Biochemist: The target is the BREX-3 system P-loop-containing protein BrxF from Sporosarcina: MQFIIELKNIIPDLKKRYFKQVFIHEHKSGNTVKNYSSECNIPYLNLNLELAKLLQGIQINRRPYKIADYLNQRLNAMTEEIICLDYFELLFEPSLQINPFDLFENISKNKTLIIAWRGNIHDGHFIQAEPGHPEYRVYPTDDALVIK

The starting minibinder is: MSPGYLLVLAEFILRVIRRTGSERGYEELGLTLEEVEEALRRLRRSERRDEAEVRAAREVFERVVEAARR

Predicted starting complex, target first:
């Protein structure tokens, strides 16, 4: 299956949604979203690296106040209507007190987001980590579009 | 790239290593070995290279490069 063709076919419908987001279920080493961004000249952001840029010089106790606003401002300031997002597992750090899916959903009102999800999906839920892990949490997929 | 950015990356790499038990934790951050090697070169050339926190970050990158080459 050529995922790039599949993505191009759904983009017009995706842009019509109130929350303009699609999750691509990537294998741990998969590059589907990155390849799509390169082929279509769409901006691609590694969110872990964006966090590292934000957090330089910021004390640990101030980080929760900065991250959601920074990412929201960073993405909304981009002129491009479509943005590819990848590598955001550090947003699940409990001390940050952020729900990454709520963050993406809010941004997707204004931007079309193509999001690489590298975690588990089970029974209509995104699964972060495993039971017993400090980051373990289950997030309903609800109406979010998910492609294998 | 400033040393401050690389200090945060080293912190993130250590967090992932602790969570996963894997010296290849940098891969979960979306970093390539080449990017890790470049980070190491920059820390070695930094004007701040003799500072304790820069040395500690350099050791994190050295650790993961060594593990990736085994």

Structural biologist: Every structure and binding outcome here is computed rather than measured.

Biochemist: What does Val8 to Phe do? That valine, in the binder's first helix, rests against target Ala52 and Leu55.

Structural biologist: It is predicted to destabilize the complex severely. No reliable binding mode emerges, perhaps because the ring is too large to fit against the target helix.

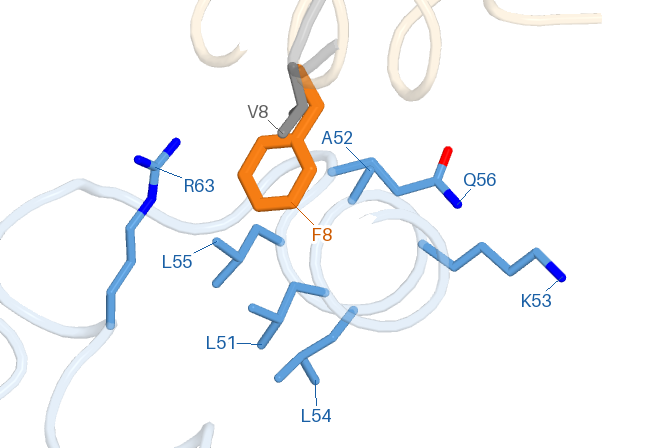
Val8 to Phe overlaid on the earlier pose near target Ala52 and Leu55, with the old side chain gray, the new one orange and target residues blue. Throughout, dashed lines are the polar contacts of just the one model drawn; the discussion ignores those that don't recur across predictions.

Biochemist: Binder Tyr5, in the same helix, touches target Ala52 and Lys53, with a backbone hydrogen bond to Gln56. How about Tyr5 to His?

Structural biologist: That variant scores below the baseline. Histidine keeps those interactions, and binder Leu9 gains target Leu49, so the contacts don't explain the drop.

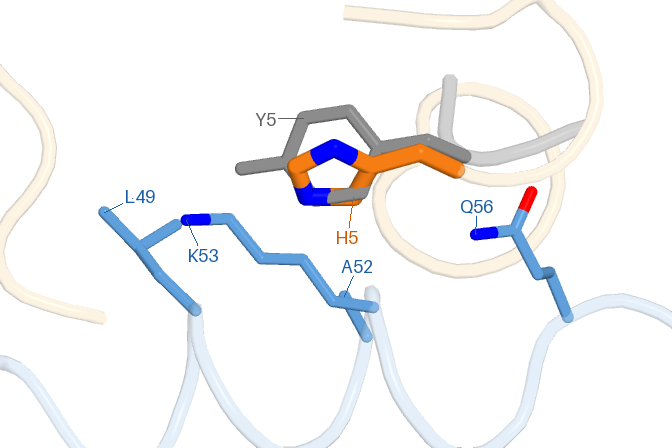
Tyr5 to His beside target Ala52, Lys53 and Gln56.

Biochemist: And Arg19 to Glu? This first-helix arginine lies against target His133 and forms a salt bridge with Glu135.

Structural biologist: It is a poorer predicted binder. Glutamate only grazes His133, and binder Ser2 loses its hydrogen bond to target Gln56. Giving up the salt bridge on this acidic surface probably contributes.

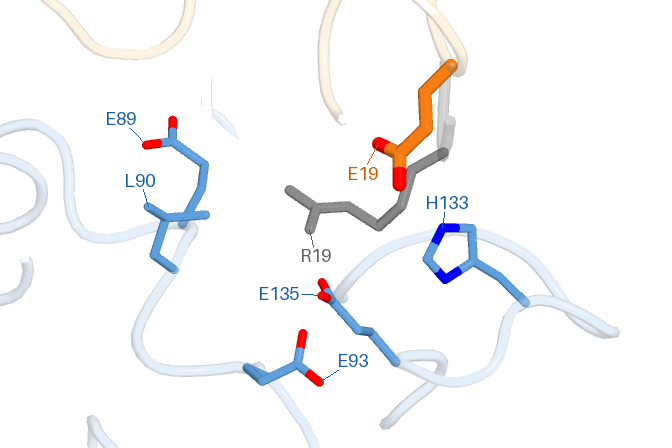
Arg19 to Glu near target His133 and Glu135.

Biochemist: In the binder's second helix, Leu29 contacts target Asn48 and Leu90 and makes a backbone hydrogen bond to Asn46. What about Leu29 to Tyr?

Structural biologist: The variant comes out far behind in the prediction, with no dependable placement on the target. The site may not accommodate a long, rigid aromatic group.

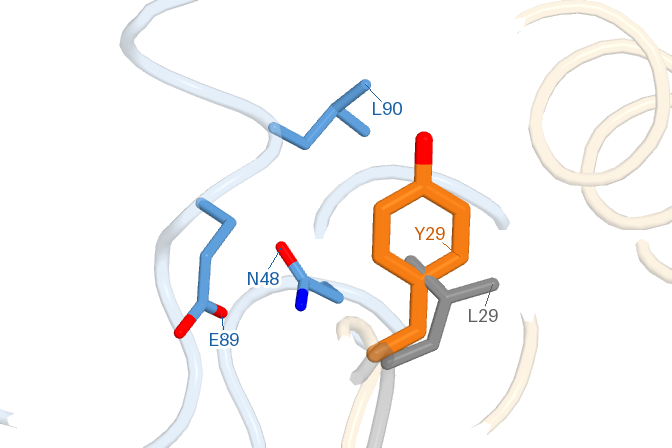
Tyrosine replacing binder Leu29, with target Asn48, Glu89 and Leu90.

Biochemist: Binder Gly30, in the adjoining loop, just brushes target Asn46 and Tyr87. What happens with Gly30 to His?

Structural biologist: It is predicted to diminish binding sharply, and the docking becomes uncertain. The loop may need a backbone shape that glycine adopts easily, or there may be no room for a side chain.

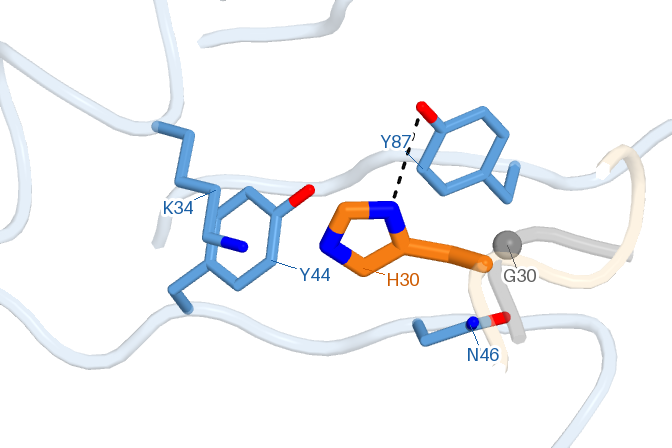
Gly30 to His near target Asn46 and Tyr87.

Biochemist: What about Leu29 to Lys, replacing the binder leucine that meets target Asn48 and Leu90?

Structural biologist: It scores far below the baseline, again without a trustworthy pose. Lysine would put a charge against Leu90. Together with the tyrosine result, that suggests a need for a compact, nonpolar side chain.

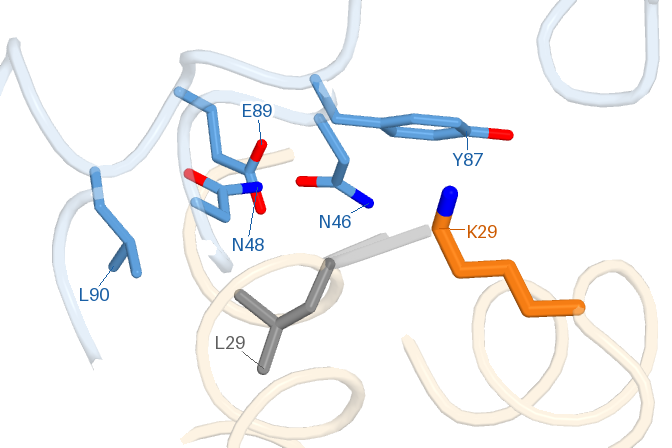
Leu29 to Lys overlaid on the earlier pose beside target Asn46, Asn48 and Leu90.

Biochemist: Arg58, in the binder's fourth helix, has no consistent contact with the target. Does Arg58 to Ile matter?

Structural biologist: It is predicted to stabilize the complex, and becomes the baseline. Isoleucine also stays clear of the target, though binder Glu11 now meets target Ile60. The effect is presumably indirect, perhaps through the binder's own helix packing.

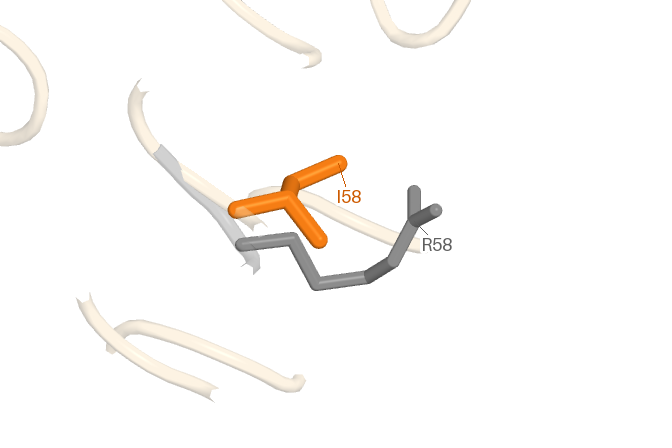
Arg58 to Ile, with no target residue near enough to draw.

Biochemist: Binder Tyr5 now lies against target Ala52, Lys53 and Gln56. How does Tyr5 to Ala fare?

Structural biologist: It comes out ahead in the prediction and is carried forward. Alanine still touches Lys53 and makes a backbone hydrogen bond to Gln56. Binder Met1, Leu9 and Arg19 gain target Lys53, Leu49 and Glu135, respectively, while Glu11 leaves target Ile60. Removing the ring may let the helix settle better, which histidine, itself a ring, would not allow.

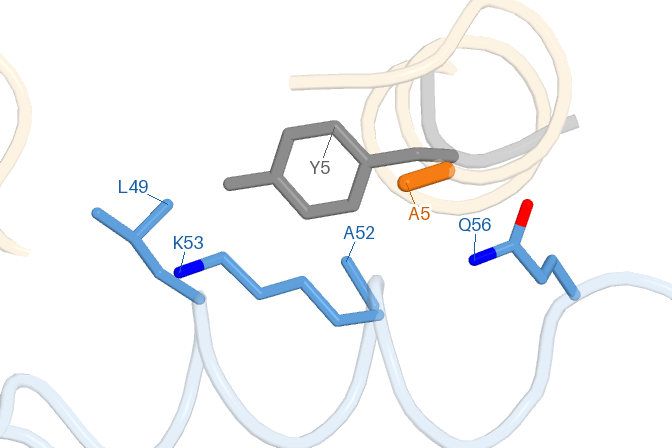
Tyr5 to Ala with target Leu49, Ala52, Lys53 and Gln56.

Biochemist: And Val36 to Ile, in the binder's third helix? The valine makes no lasting target contact.

Structural biologist: The variant scores about level with the baseline, so valine stays. Isoleucine is a similar branched residue and also makes no steady contact. Binder Phe12 loses target Leu55, without evident cost.

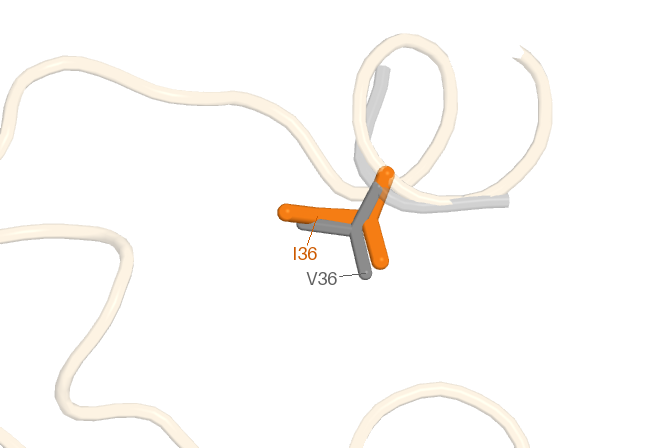
Val36 to Ile, with no target residue within drawing range.

Biochemist: Binder Val8 currently touches target Ala52, Leu55 and Gln56. What does Val8 to Ser give?

Structural biologist: A better predicted binder, and the new baseline. Serine keeps Ala52 and hydrogen-bonds to the backbone of target Gly57, as does the backbone of binder Gly4. Binder Glu11 trades its salt bridge with target Arg63 for contact with Gln59 and a hydrogen bond to the Ile60 backbone. Binder Ala5 loses its bond to target Gln56, but Arg15 is no longer near the like charge of target Arg63. A small hydroxyl seems to let the helix engage this loop's exposed backbone.

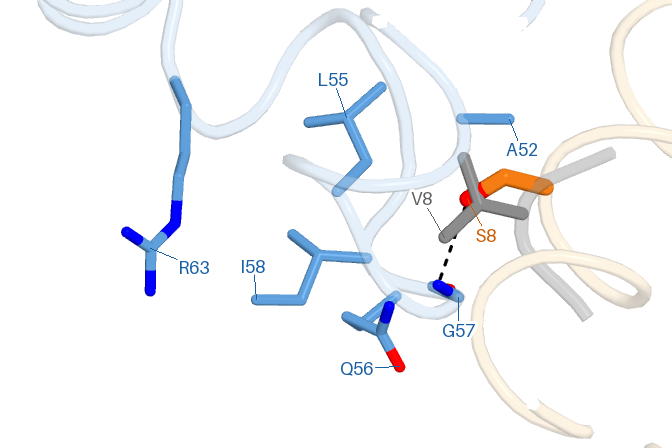
Val8 to Ser beside target Ala52, Leu55, Gln56 and Gly57.

Biochemist: Its binder neighbor Leu7 leans on target Gly57. What about Leu7 to His?

Structural biologist: That substitution is predicted to diminish binding. Histidine still reaches Gly57, but binder Glu11 loses both target Gln59 and its bond to Ile60. The polar ring may disturb how the loop sits against the helix.

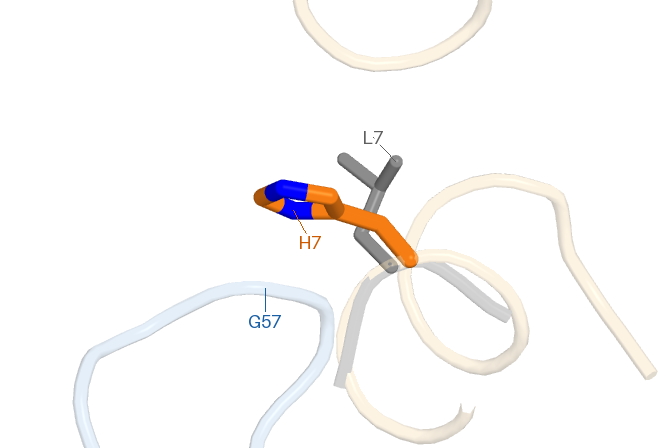
Leu7 to His next to target Gly57.

Biochemist: In this baseline, binder Arg19 touches only target His133. What happens with Arg19 to Asp?

Structural biologist: Predicted binding is essentially unchanged, and arginine stays. Aspartate just skims His133. Unlike the earlier glutamate substitution, this one has no salt bridge to break, which may explain why it is tolerated.

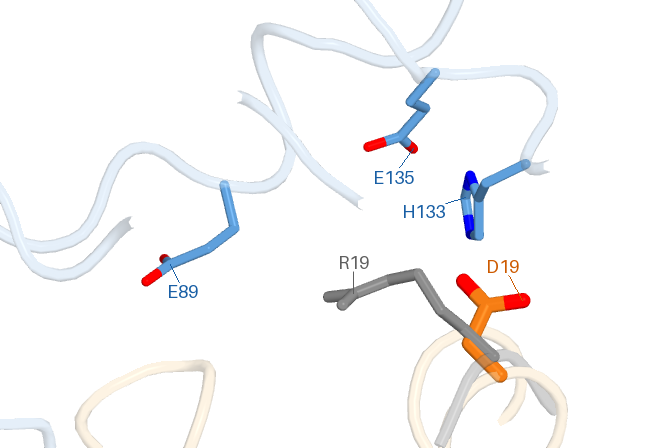
Arg19 to Asp near target Glu89, His133 and Glu135.

Biochemist: Phe12, in the binder's first helix, nestles among target Leu51, Ala52, Leu55, Ile60 and Leu90. And Phe12 to Lys?

Structural biologist: It is predicted to destabilize the complex greatly. The binder adopts a different pose, with lysine against target Glu89 and Leu90 and forming salt bridges to Glu93 and Glu135. Those charge pairs apparently cannot replace a ring buried in a hydrophobic patch.

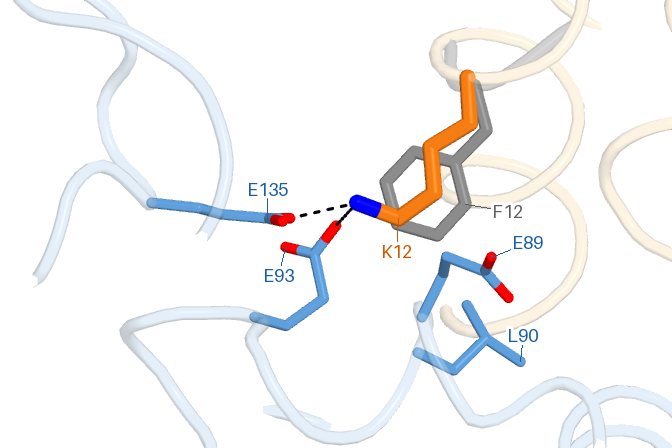
Phe12 to Lys with the old binder overlaid on the new pose, near target Glu89, Leu90, Glu93 and Glu135.

Biochemist: Binder Glu11 contacts target Gln59 and hydrogen-bonds to the Ile60 backbone. How does Glu11 to Met compare?

Structural biologist: It comes out behind in the prediction. Methionine lies along target Gly57 and Gln59, and binder Ser8 gains a bond to the target Gln56 backbone. But the Ile60 bond is gone, the likely cost of replacing a carboxylate with a weak hydrogen-bond acceptor.

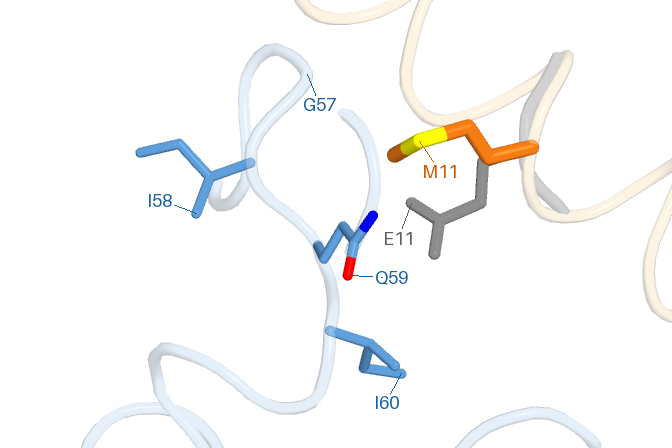
Glu11 to Met alongside target Gly57, Gln59 and Ile60.

Biochemist: Ser2, in the binder's N-terminal loop, hydrogen-bonds to target Gln56. What about Ser2 to Leu?

Structural biologist: That is a much poorer predicted binder. Leucine hardly reaches Gln56 and has no hydroxyl to offer, and binder Arg15 leaves target Ile60. Serine may also cap the first helix, which could help explain so large an effect.

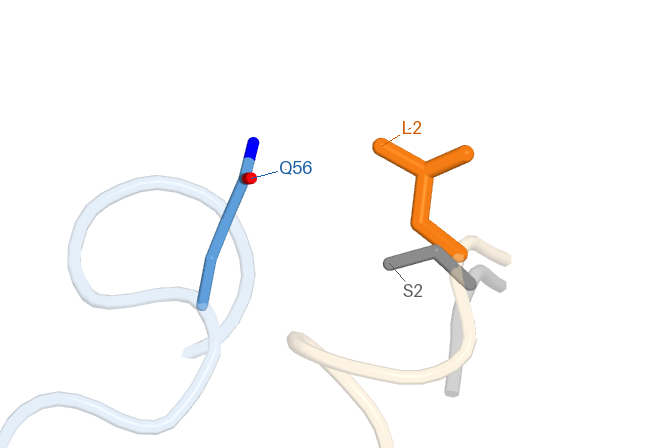
Ser2 to Leu beside target Gln56.

Biochemist: Binder Arg15, in the first helix, rests on target Ile60 and forms a salt bridge with Glu93. What does Arg15 to Trp do?

Structural biologist: It scores below the baseline. Tryptophan contacts target Glu89, Leu90 and Glu135 and hydrogen-bonds to Glu93, but gives up Ile60 and the salt bridge. This acidic area seems to prefer a positive charge to a broad ring.

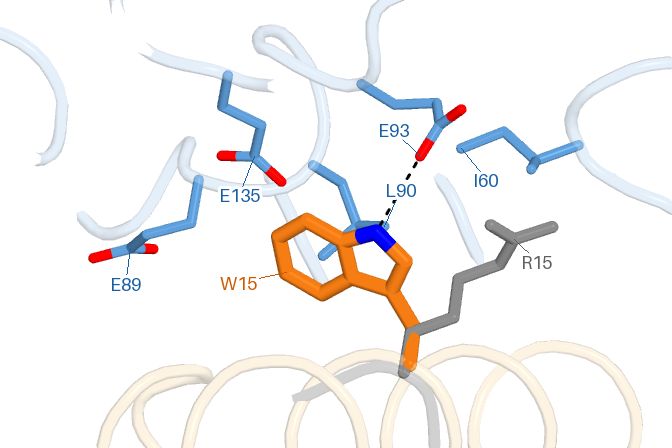
Arg15 to Trp among target Ile60, Glu89, Leu90, Glu93 and Glu135.

Biochemist: Binder Ser8 touches target Ala52 and bonds to the Gly57 backbone. How about Ser8 to Asp?

Structural biologist: The variant falls far behind in the prediction and has no credible docked arrangement. Aspartate normally cannot donate a hydrogen bond, and its charge may face backbone carbonyls. With phenylalanine also faring badly, this looks like a tight site for a small, neutral residue.

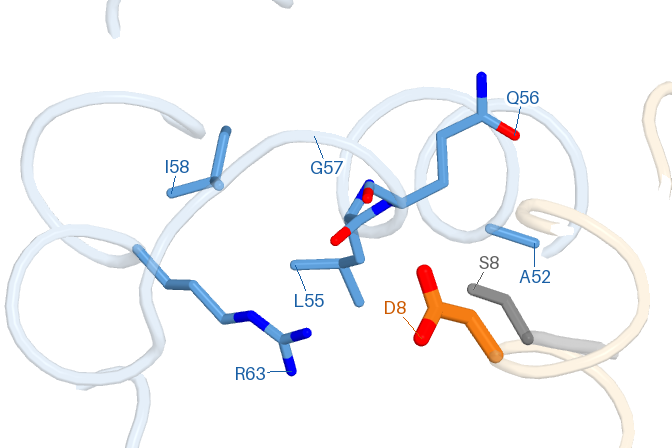
Ser8 to Asp near target Ala52, Leu55, Gln56 and Gly57.

Biochemist: Val16, in the binder's first helix, makes no sustained target contact. What about Val16 to Met?

Structural biologist: It is predicted to boost binding and is kept. Methionine only grazes target Leu90, but binder Arg15, Glu28 and Leu31 gain packing against target Glu93, a salt bridge with Lys28 and contact with Leu49, respectively. Methionine suits helices better than valine and may improve how the neighboring residues are presented.

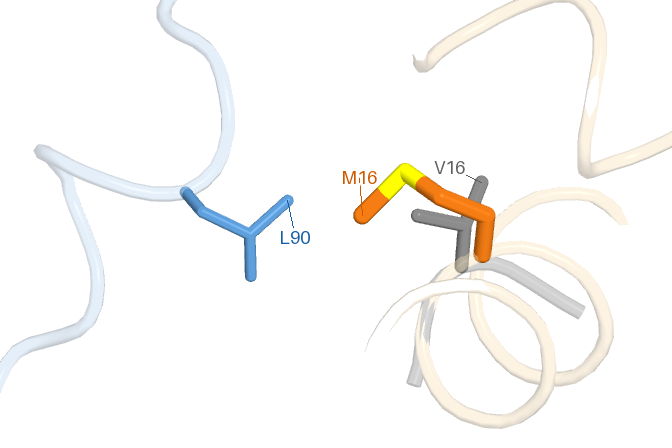
Val16 to Met near target Leu90.

Biochemist: Which design is best overall?

Structural biologist: The one combining Arg58 to Ile, Tyr5 to Ala, Val8 to Ser and Val16 to Met. It scores far above the start, with a confidently predicted interface: MSPGALLSLAEFILRMIRRTGSERGYEELGLTLEEVEEALRRLRRSERRDEAEVRAAIEVFERVVEAARR

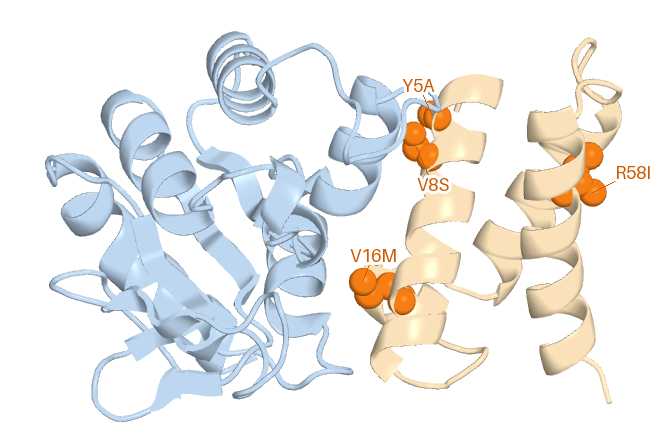
The whole final complex, with the target pale blue, the binder pale orange and side chains that differ from the start as orange spheres.

Biochemist: So what does this target want from a binder?

Structural biologist: The predictions favor a hydrophobic core, with binder Phe12 against target Leu51, Ala52, Leu55 and Leu90, and compact, nonpolar Leu29 beside target Asn48, followed by Gly30. Binder position 5 does best small, and position 8 small, neutral and able to hydrogen-bond to target Gly57. Binder Ser2 and Glu11 supply hydrogen bonds to target Gln56 and Ile60, with leucine preferred over histidine at binder position 7.

Toward the target's acidic surface, the predictions favor binder Arg15 paired with target Glu93. Binder Arg19 ends up paired with target Glu130 and Glu135, although it appears dispensable when it makes no salt bridge. Binder Met16 and Ile58 seem to help mostly indirectly.

In the binder, the models argue against rings at positions 5, 8, 29 and 30, the charges tried at 8, 12 and 29, and hydrophobic replacements for the polar residues at 2, 11 and 15.